# Substitutions in a nanobody modelled against a bacterial DUF4926 protein

The starting design was a 126-residue nanobody that had no reliably predicted position on its target, a bacterial DUF4926 domain-containing protein.

Target sequence: MSYPKVYADFHNADLKGRLRLNCVGTMEDLSRLHIKLSDGQPLTLYSEELEVDGVVQYSDEESLWVALIDWDAIREVEEAVTYLHA

Starting nanobody: QVQLQESGGGLVQAGGSLRLSCAASGNDTFPYAMGWYRQAPGKERELVASILGIRKTYYADSVKGRFTISRDNAKNTVYLQMNSLKPEDTAVYYCAATQDVHIRNPRLPESQFDYWGQGTQVTVSS

Predicted complex (target, then binder):
Amino acid sequence: MSYPKVYADFHNADLKGRLRLNCVGTMEDLSRLHIKLSDGQPLTLYSEELEVDGVVQYSDEESLWVALIDWDAIREVEEAVTYLHA
Amino acid sequence: QVQLQESGGGLVQAGGSLRLSCAASGNDTFPYAMGWYRQAPGKERELVASILGIRKTYYADSVKGRFTISRDNAKNTVYLQMNSLKPEDTAVYYCAATQDVHIRNPRLPESQFDYWGQGTQVTVSS
């Protein structure tokens, strides 16, 4: 099963290791895919050649949406047509 | 930036155990790779154990089977459980971290760690 793919900056994680979903490229992908974030929603997060599946949560600590991921499950994918987001 | 604070060092008899802790704090970015180095007087600093992400670990041959590195992401803390301690384990132990998510090999060269703690002394008496 394939989850929606949404950009995230893998260096932009909170101290609990959850990816912050507040980058411009993230917002552009959410808009393009017509996704409204909600708790428990699965997504595939990507940046350059890296991908990982994650689960959306709302971070009360920072008042923003994050994705809980398994850092050991980050995979490299073939980049033949992948473009970088800012 | 990320600040690292070690604790748990001390004096222990040979054959004993200690648990070192390294808490990461600061400007709110997950330290993807963390590790423990040690330096005995007159020796070069050496990598003892490291962890990438959650479970991918490396151990120096001199500590394999005796030391265990683990990580509590909820507390942003890495631990080094040191069992069956020997006088040769006497050293200052340093915690180190980097946020470079492209690292694949847990046996990192020292130069790839961006952040370092101040060290905690472990002394193992005969």

All structures and binding effects described here were computed, and none is an experimental finding. Residues are numbered sequentially along each chain, without an antibody numbering scheme. Each mutant was compared with the parent sequence, the best design up to that point, and its substitutions were carried forward only if it scored above that parent.

## F30G

F30G stripped the aromatic side chain from nanobody Phe30, a CDR1 residue with no assignable contacts yet. The mutant scored below the parent sequence. It too lacked a dependable pose, so contacts could not explain the loss.

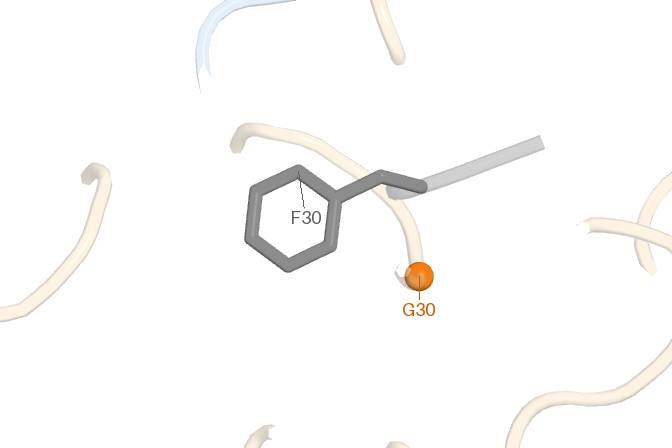
F30G, with the old binder laid onto the new pose and no target residue near enough to draw; close-ups show old side chains gray, new ones orange and target residues blue. Dashes in these pictures mark polar contacts in a single prediction; the text follows the consensus of the predictions, so the two can differ.

## R104K

In CDR3, R104K exchanged one positive side chain for another, at a position without known partners. The substitution was predicted to be neutral, and the nanobody's placement remained uncertain.

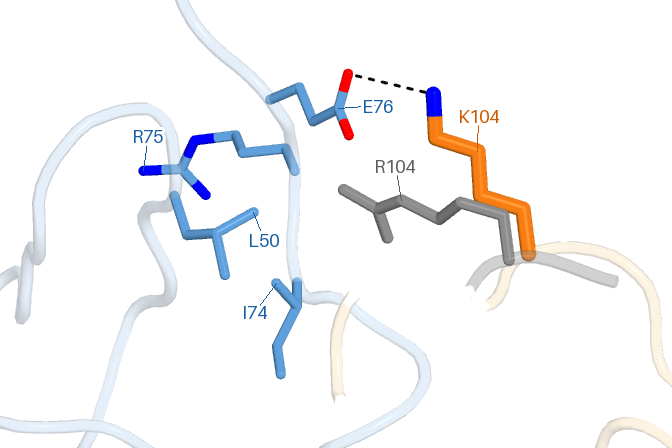
R104K with target Leu50, Ile74, Arg75 and Glu76.

## I54V

I54V shortened Ile54 of CDR2, also without defined contacts, by one carbon. The mutant scored level with the parent sequence and still found no clear binding site.

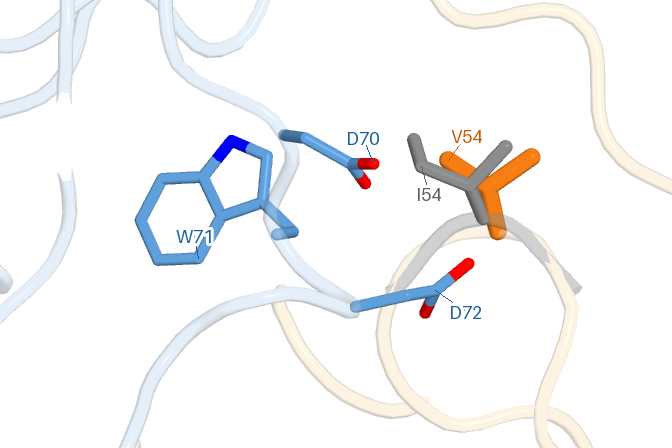
I54V with target Asp70, Trp71 and Asp72.

## T29Y+H102Y

Tyrosines replaced Thr29 in CDR1 and His102 in CDR3, neither of which had established partners. The pair was predicted to improve binding, and the mutant became the parent sequence.

A credible pose now emerged. Nanobody Tyr29 lay against target His11 and Asn12, while Tyr102 rested on target His11 and Leu50 and hydrogen-bonded to Glu48. Tyrosine combines a broad ring with a polar tip, which plausibly suited this mixed surface, although neither substitution was tested alone.

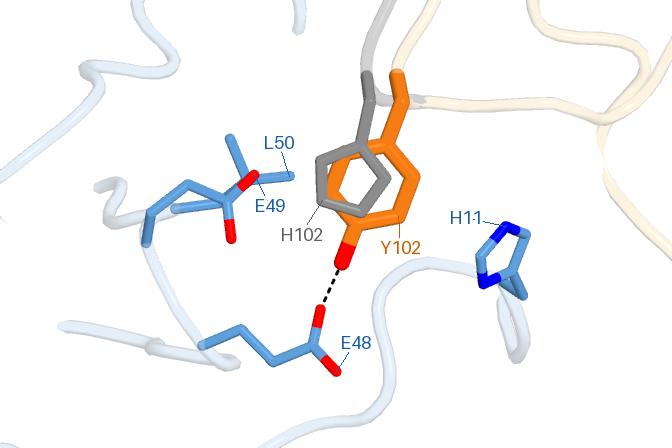
H102Y with target His11, Glu48, Glu49 and Leu50.

## D28S+D100V

This mutant removed two negative charges. Asp28 in CDR1 had a backbone hydrogen bond to target Arg20, and Asp100 in CDR3 grazed target His11. The changes were predicted to be strongly deleterious, and no reliable pose survived. A backbone bond needs no particular side chain, so the aspartates may have mattered through charge or loop shape.

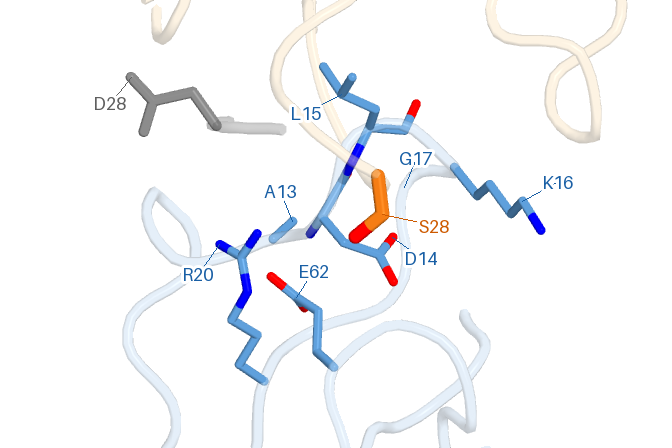
D28S laid onto the earlier design's pose, with target Asp14, Leu15 and Arg20.

## F30L+Y32V

Two CDR1 rings became aliphatic. Phe30 had nestled among target Ala13, Lys16, Gly17 and Trp71, with a main-chain hydrogen bond to Ala13, and Tyr32 had leaned on Trp71. The mutant was expected to be a weaker binder.

It docked differently: Leu30 met target Asn22 and Met27, bonding backbone to backbone with Asn22, and Val32 had no lasting contact. The rings had probably helped hold CDR1 beside target Trp71.

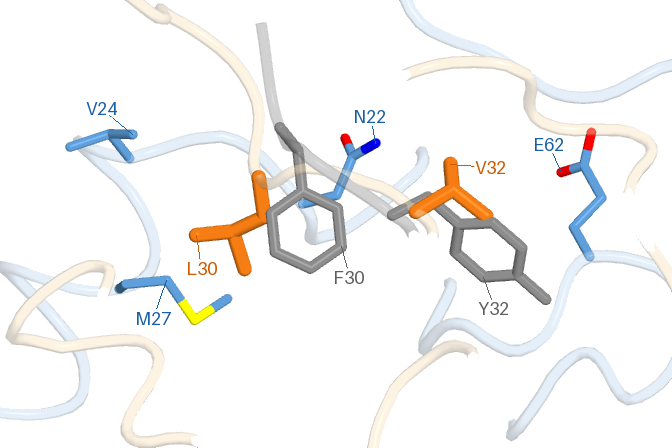
F30L+Y32V, with the old binder laid onto the new pose, near target Asn22, Val24 and Met27.

## D28N+Q99D

D28N neutralized the residue whose backbone bonded to target Arg20, while Q99D put a charge where CDR3 brushed target His11. The mutant scored far below the parent sequence and could not be placed with confidence. Asparagine is close to aspartate in shape, which hinted that charge mattered at position 28, but Asp99 could equally have been responsible.

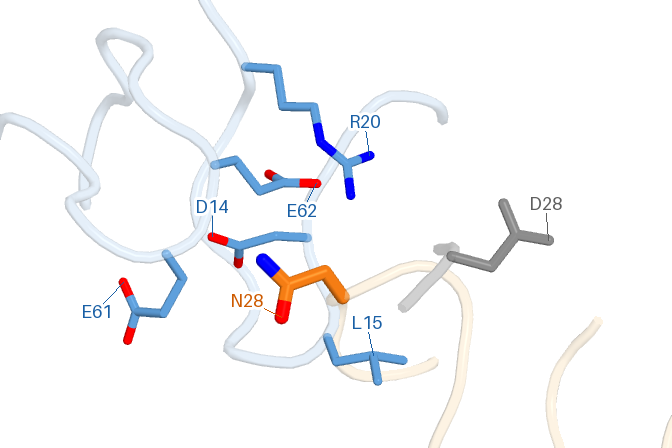
D28N laid onto the earlier design's pose, with target Asp14, Leu15 and Arg20.

## F30L+Y32R+I54W+Y102F

All three loops changed here. Phe30 and Tyr32 had contacted target Trp71, Ile54 had touched target Asp70 and made a backbone hydrogen bond to Asp72, and Tyr102 had bonded to target Glu48. The combination was predicted to impair binding severely, and the pose became indeterminate. Phenylalanine lacks the hydroxyl that probably reached Glu48, though that was only one possible cause.

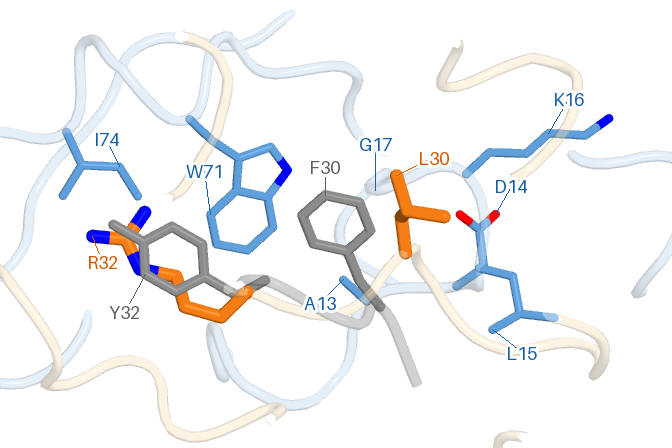
F30L+Y32R laid onto the earlier design's pose, with target Ala13, Lys16, Gly17 and Trp71.

## R55G+Y102W

R55G removed a CDR2 arginine that formed salt bridges with target Asp70 and Asp72. Y102W enlarged the ring beside target His11, Leu50 and Glu48. Together they were predicted to be deleterious, leaving no trustworthy pose. Glycine cannot pair with an acidic patch, and tryptophan may have fitted the tyrosine's site poorly.

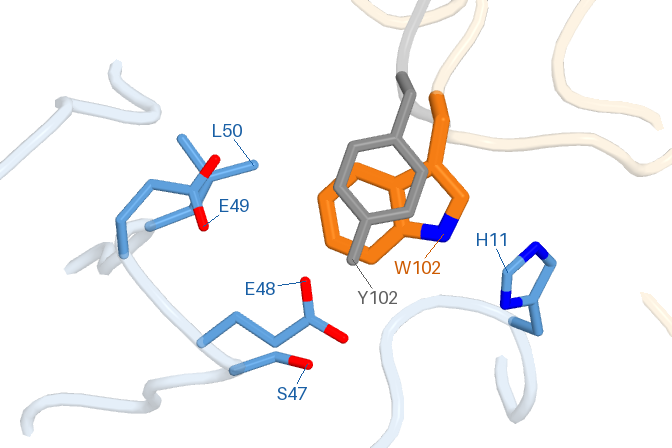
Y102W with target His11, Glu48, Glu49 and Leu50.

## Y32T+I54Y+Q99L+R107A

In the parent sequence, Tyr32 lay on target Trp71, Ile54 adjoined target Asp70 and Asp72, Gln99 skimmed target His11, and Arg107 in CDR3 had no persistent partner. Replacing all four was predicted to be beneficial, and this mutant became the parent sequence.

Tyr54 kept the backbone bond to target Asp72, packed against Trp71 and hydrogen-bonded to the backbone of Lys16. Thr32 still reached Trp71, so a ring was dispensable there. Leu99 remained marginal and Ala107 unengaged. Elsewhere, nanobody Arg104 gained target Ile74, while Tyr102 lost His11. The longer reach of Tyr54 offered a likely explanation, but its contribution was not isolated.

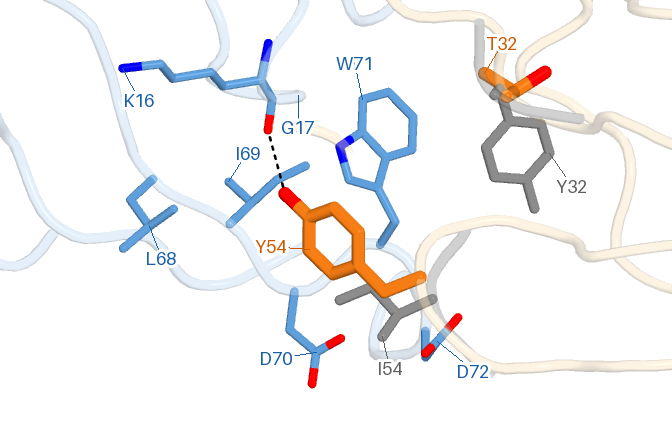
I54Y+Y32T with target Lys16, Asp70, Trp71 and Asp72.

## L52I+G53D+Y54H+Y102V

Leu52 and Gly53 of CDR2 lay at the fringe of target Asp72, with Gly53 also near Trp71. Tyr54 spanned target Lys16, Trp71 and Asp72, and Tyr102 engaged target Glu48, Glu49 and Leu50. With these replaced, the mutant was expected to be a much weaker binder and had no settled orientation. Both tyrosines were gone, and Asp53 may have been repelled by target Asp72.

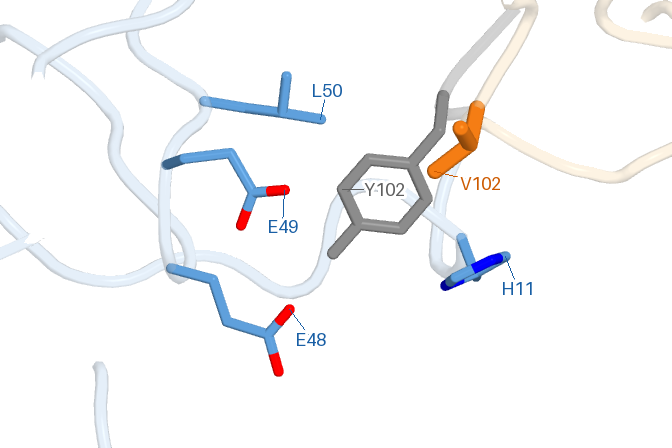
Y102V laid onto the earlier design's pose, with target His11, Glu48, Glu49 and Leu50.

## P31I

P31I replaced a CDR1 proline that made no sustained contact with the target. The mutant scored above the parent sequence and took its place.

Ile31 made no steady contact either, but neighboring Phe30 gained a main-chain hydrogen bond with target Asp14. Proline restricts backbone geometry, so its removal may have let the loop lie more closely along the target.

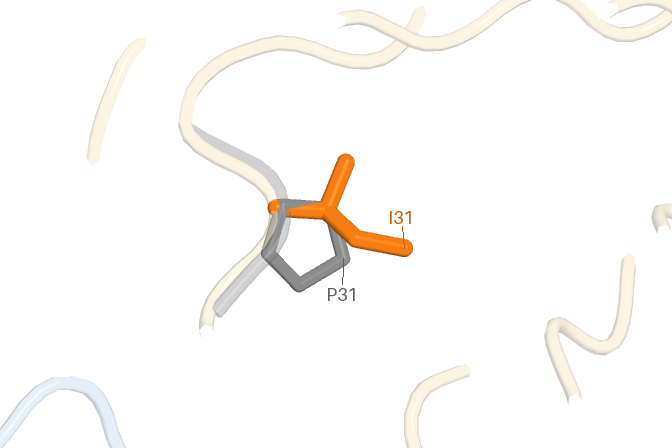
P31I, with no target residue close enough to be drawn.

## Y29I+F30M+V101L+Y102H

In CDR1, Tyr29 touched target Asn12 and Phe30 bonded to target Ala13 and Asp14. In CDR3, Val101 sat among target Phe10, His11, Leu50 and Trp71, next to the Tyr102 site at Glu48. Changing all four was predicted to be highly deleterious, and no convincing pose remained. The new side chains were mostly hydrophobic, suggesting that shape mattered as well as nonpolar character.

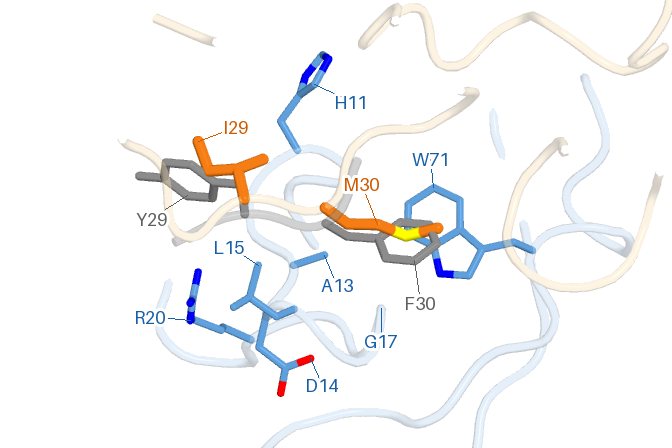
F30M+Y29I with target His11, Ala13, Asp14 and Trp71.

## Y29E+Y54W

These substitutions altered the tyrosine on target Asn12 and the one linking target Lys16 to Trp71. They were predicted to impair binding.

Glu29 made only glancing contacts with target His11, Ala13, Asp14, Leu15 and Arg20, and nanobody Phe30 lost its bond to Asp14. Trp54 packed on target Trp71 and hydrogen-bonded to Asp72 but no longer bonded to Lys16. Either loop could have accounted for the decline.

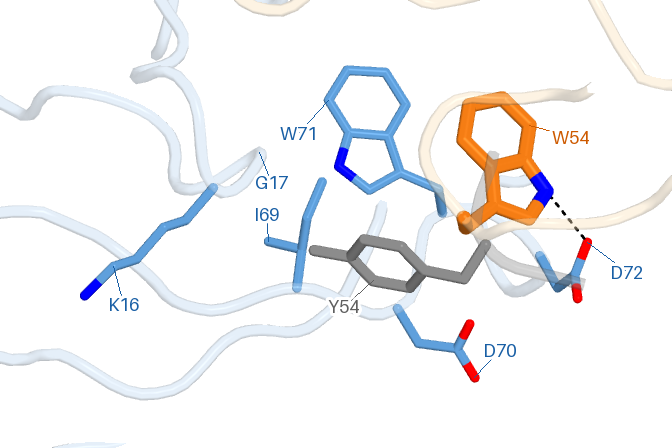
Y54W with target Lys16, Asp70, Trp71 and Asp72.

## Y54K+Y102P

Lysine replaced the tyrosine on target Trp71, and proline replaced the tyrosine bonded to target Glu48. The mutant scored far below the parent sequence.

Lys54 retained a hydrogen bond to the backbone of target Lys16 but lost Trp71 and Asp72, and Pro102 kept only target Leu50. Nanobody Arg55 lost its backbone bond to Asp72, and Lys56 its packing there. Arg104 traded target Ile74 for a salt bridge with Glu76, which apparently could not offset the lost packing and hydrogen bonds.

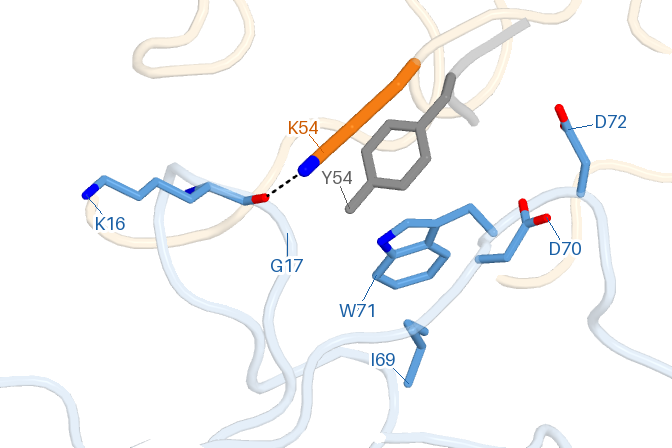
Y54K with target Lys16, Asp70, Trp71 and Asp72.

## Y54I+R55G+V101S+Y102S

Smaller residues replaced Tyr54 and Arg55, which covered target Asp70 to Asp72, and Val101 and Tyr102, which met at target Leu50. A large impairment of binding was predicted, with no dependable pose. Isoleucine had been tolerated at position 54 earlier, so the lost salt bridges and CDR3 packing probably contributed.

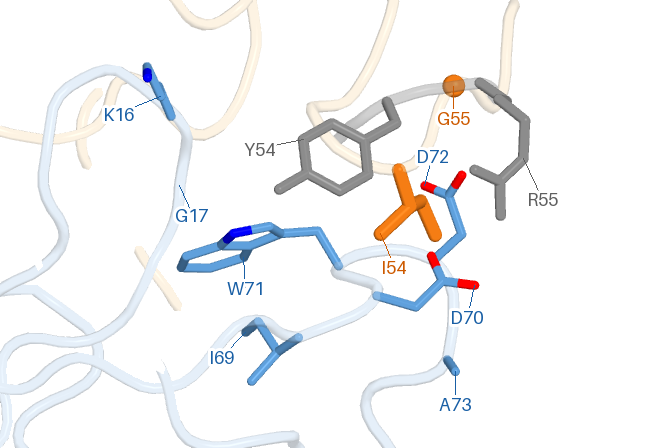
Y54I+R55G laid onto the earlier design's pose, with target Lys16, Asp70, Trp71 and Asp72.

## T32D+Y54F+R55D+V101F

Thr32, Tyr54 and Val101 all touched target Trp71, while Arg55 paired with target Asp70 and Asp72. The mutant was expected to be a far weaker binder, and its placement was unresolved. Asp55 would face like charges, and Phe101 might crowd the valine's site, although the individual effects could not be separated.

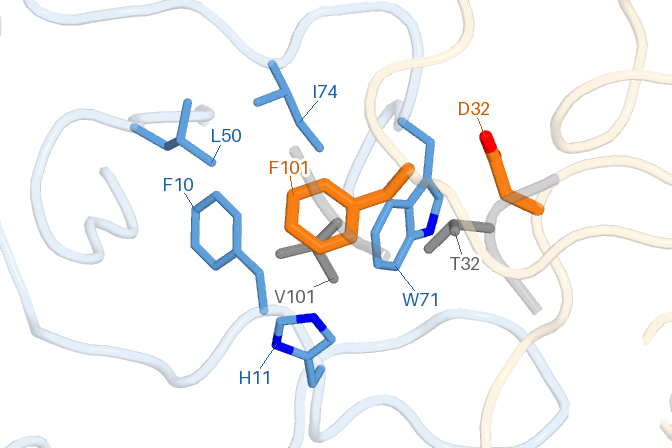
V101F+T32D with target Phe10, His11, Leu50 and Trp71.

## What the target favors

The best design was the P31I mutant, carrying T29Y+P31I+Y32T+I54Y+Q99L+H102Y+R107A. It scored far above the starting nanobody, with a moderately confident predicted interface.

Final nanobody: QVQLQESGGGLVQAGGSLRLSCAASGNDYFITAMGWYRQAPGKERELVASILGYRKTYYADSVKGRFTISRDNAKNTVYLQMNSLKPEDTAVYYCAATLDVYIRNPALPESQFDYWGQGTQVTVSS

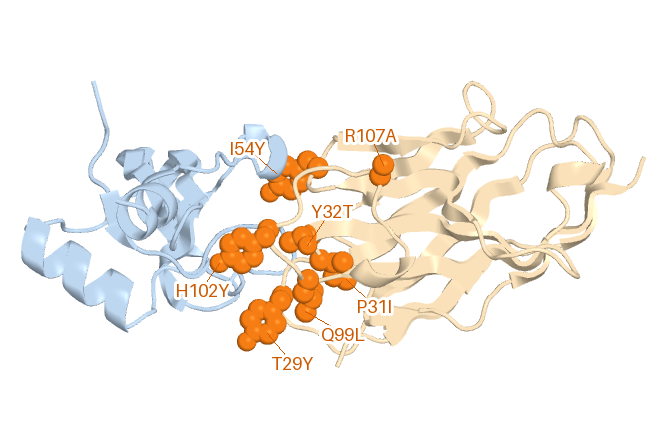
The final complex, with the target pale blue, the nanobody pale orange and side chains that differ from the start as orange spheres.

The predictions favored surrounding target Trp71 from all three loops, using Phe30 and Thr32, Tyr54, and a compact hydrophobic Val101. They favored side chains combining a ring with a hydroxyl at position 54, reaching the backbone of target Lys16, and at 102, beside target Glu48 and Leu50. The acidic target pair Asp70 and Asp72 suited a positive Arg55, with Lys56 packed alongside and Arg104 on target Ile74.

Along the target loop from Asn12 to Arg20, the preferred CDR1 had Asp28, Tyr29 and an aromatic Phe30 able to pair its backbone with target Ala13 and Asp14, with isoleucine preferred to proline at 31.

The predictions argued against negative charge near target Asp70 and Asp72, loss of the ring at 30, resizing Val101, and replacing Asp28 or the interface tyrosines. Most of these preferences came from combined substitutions, so they describe the interface as a whole more securely than any single position.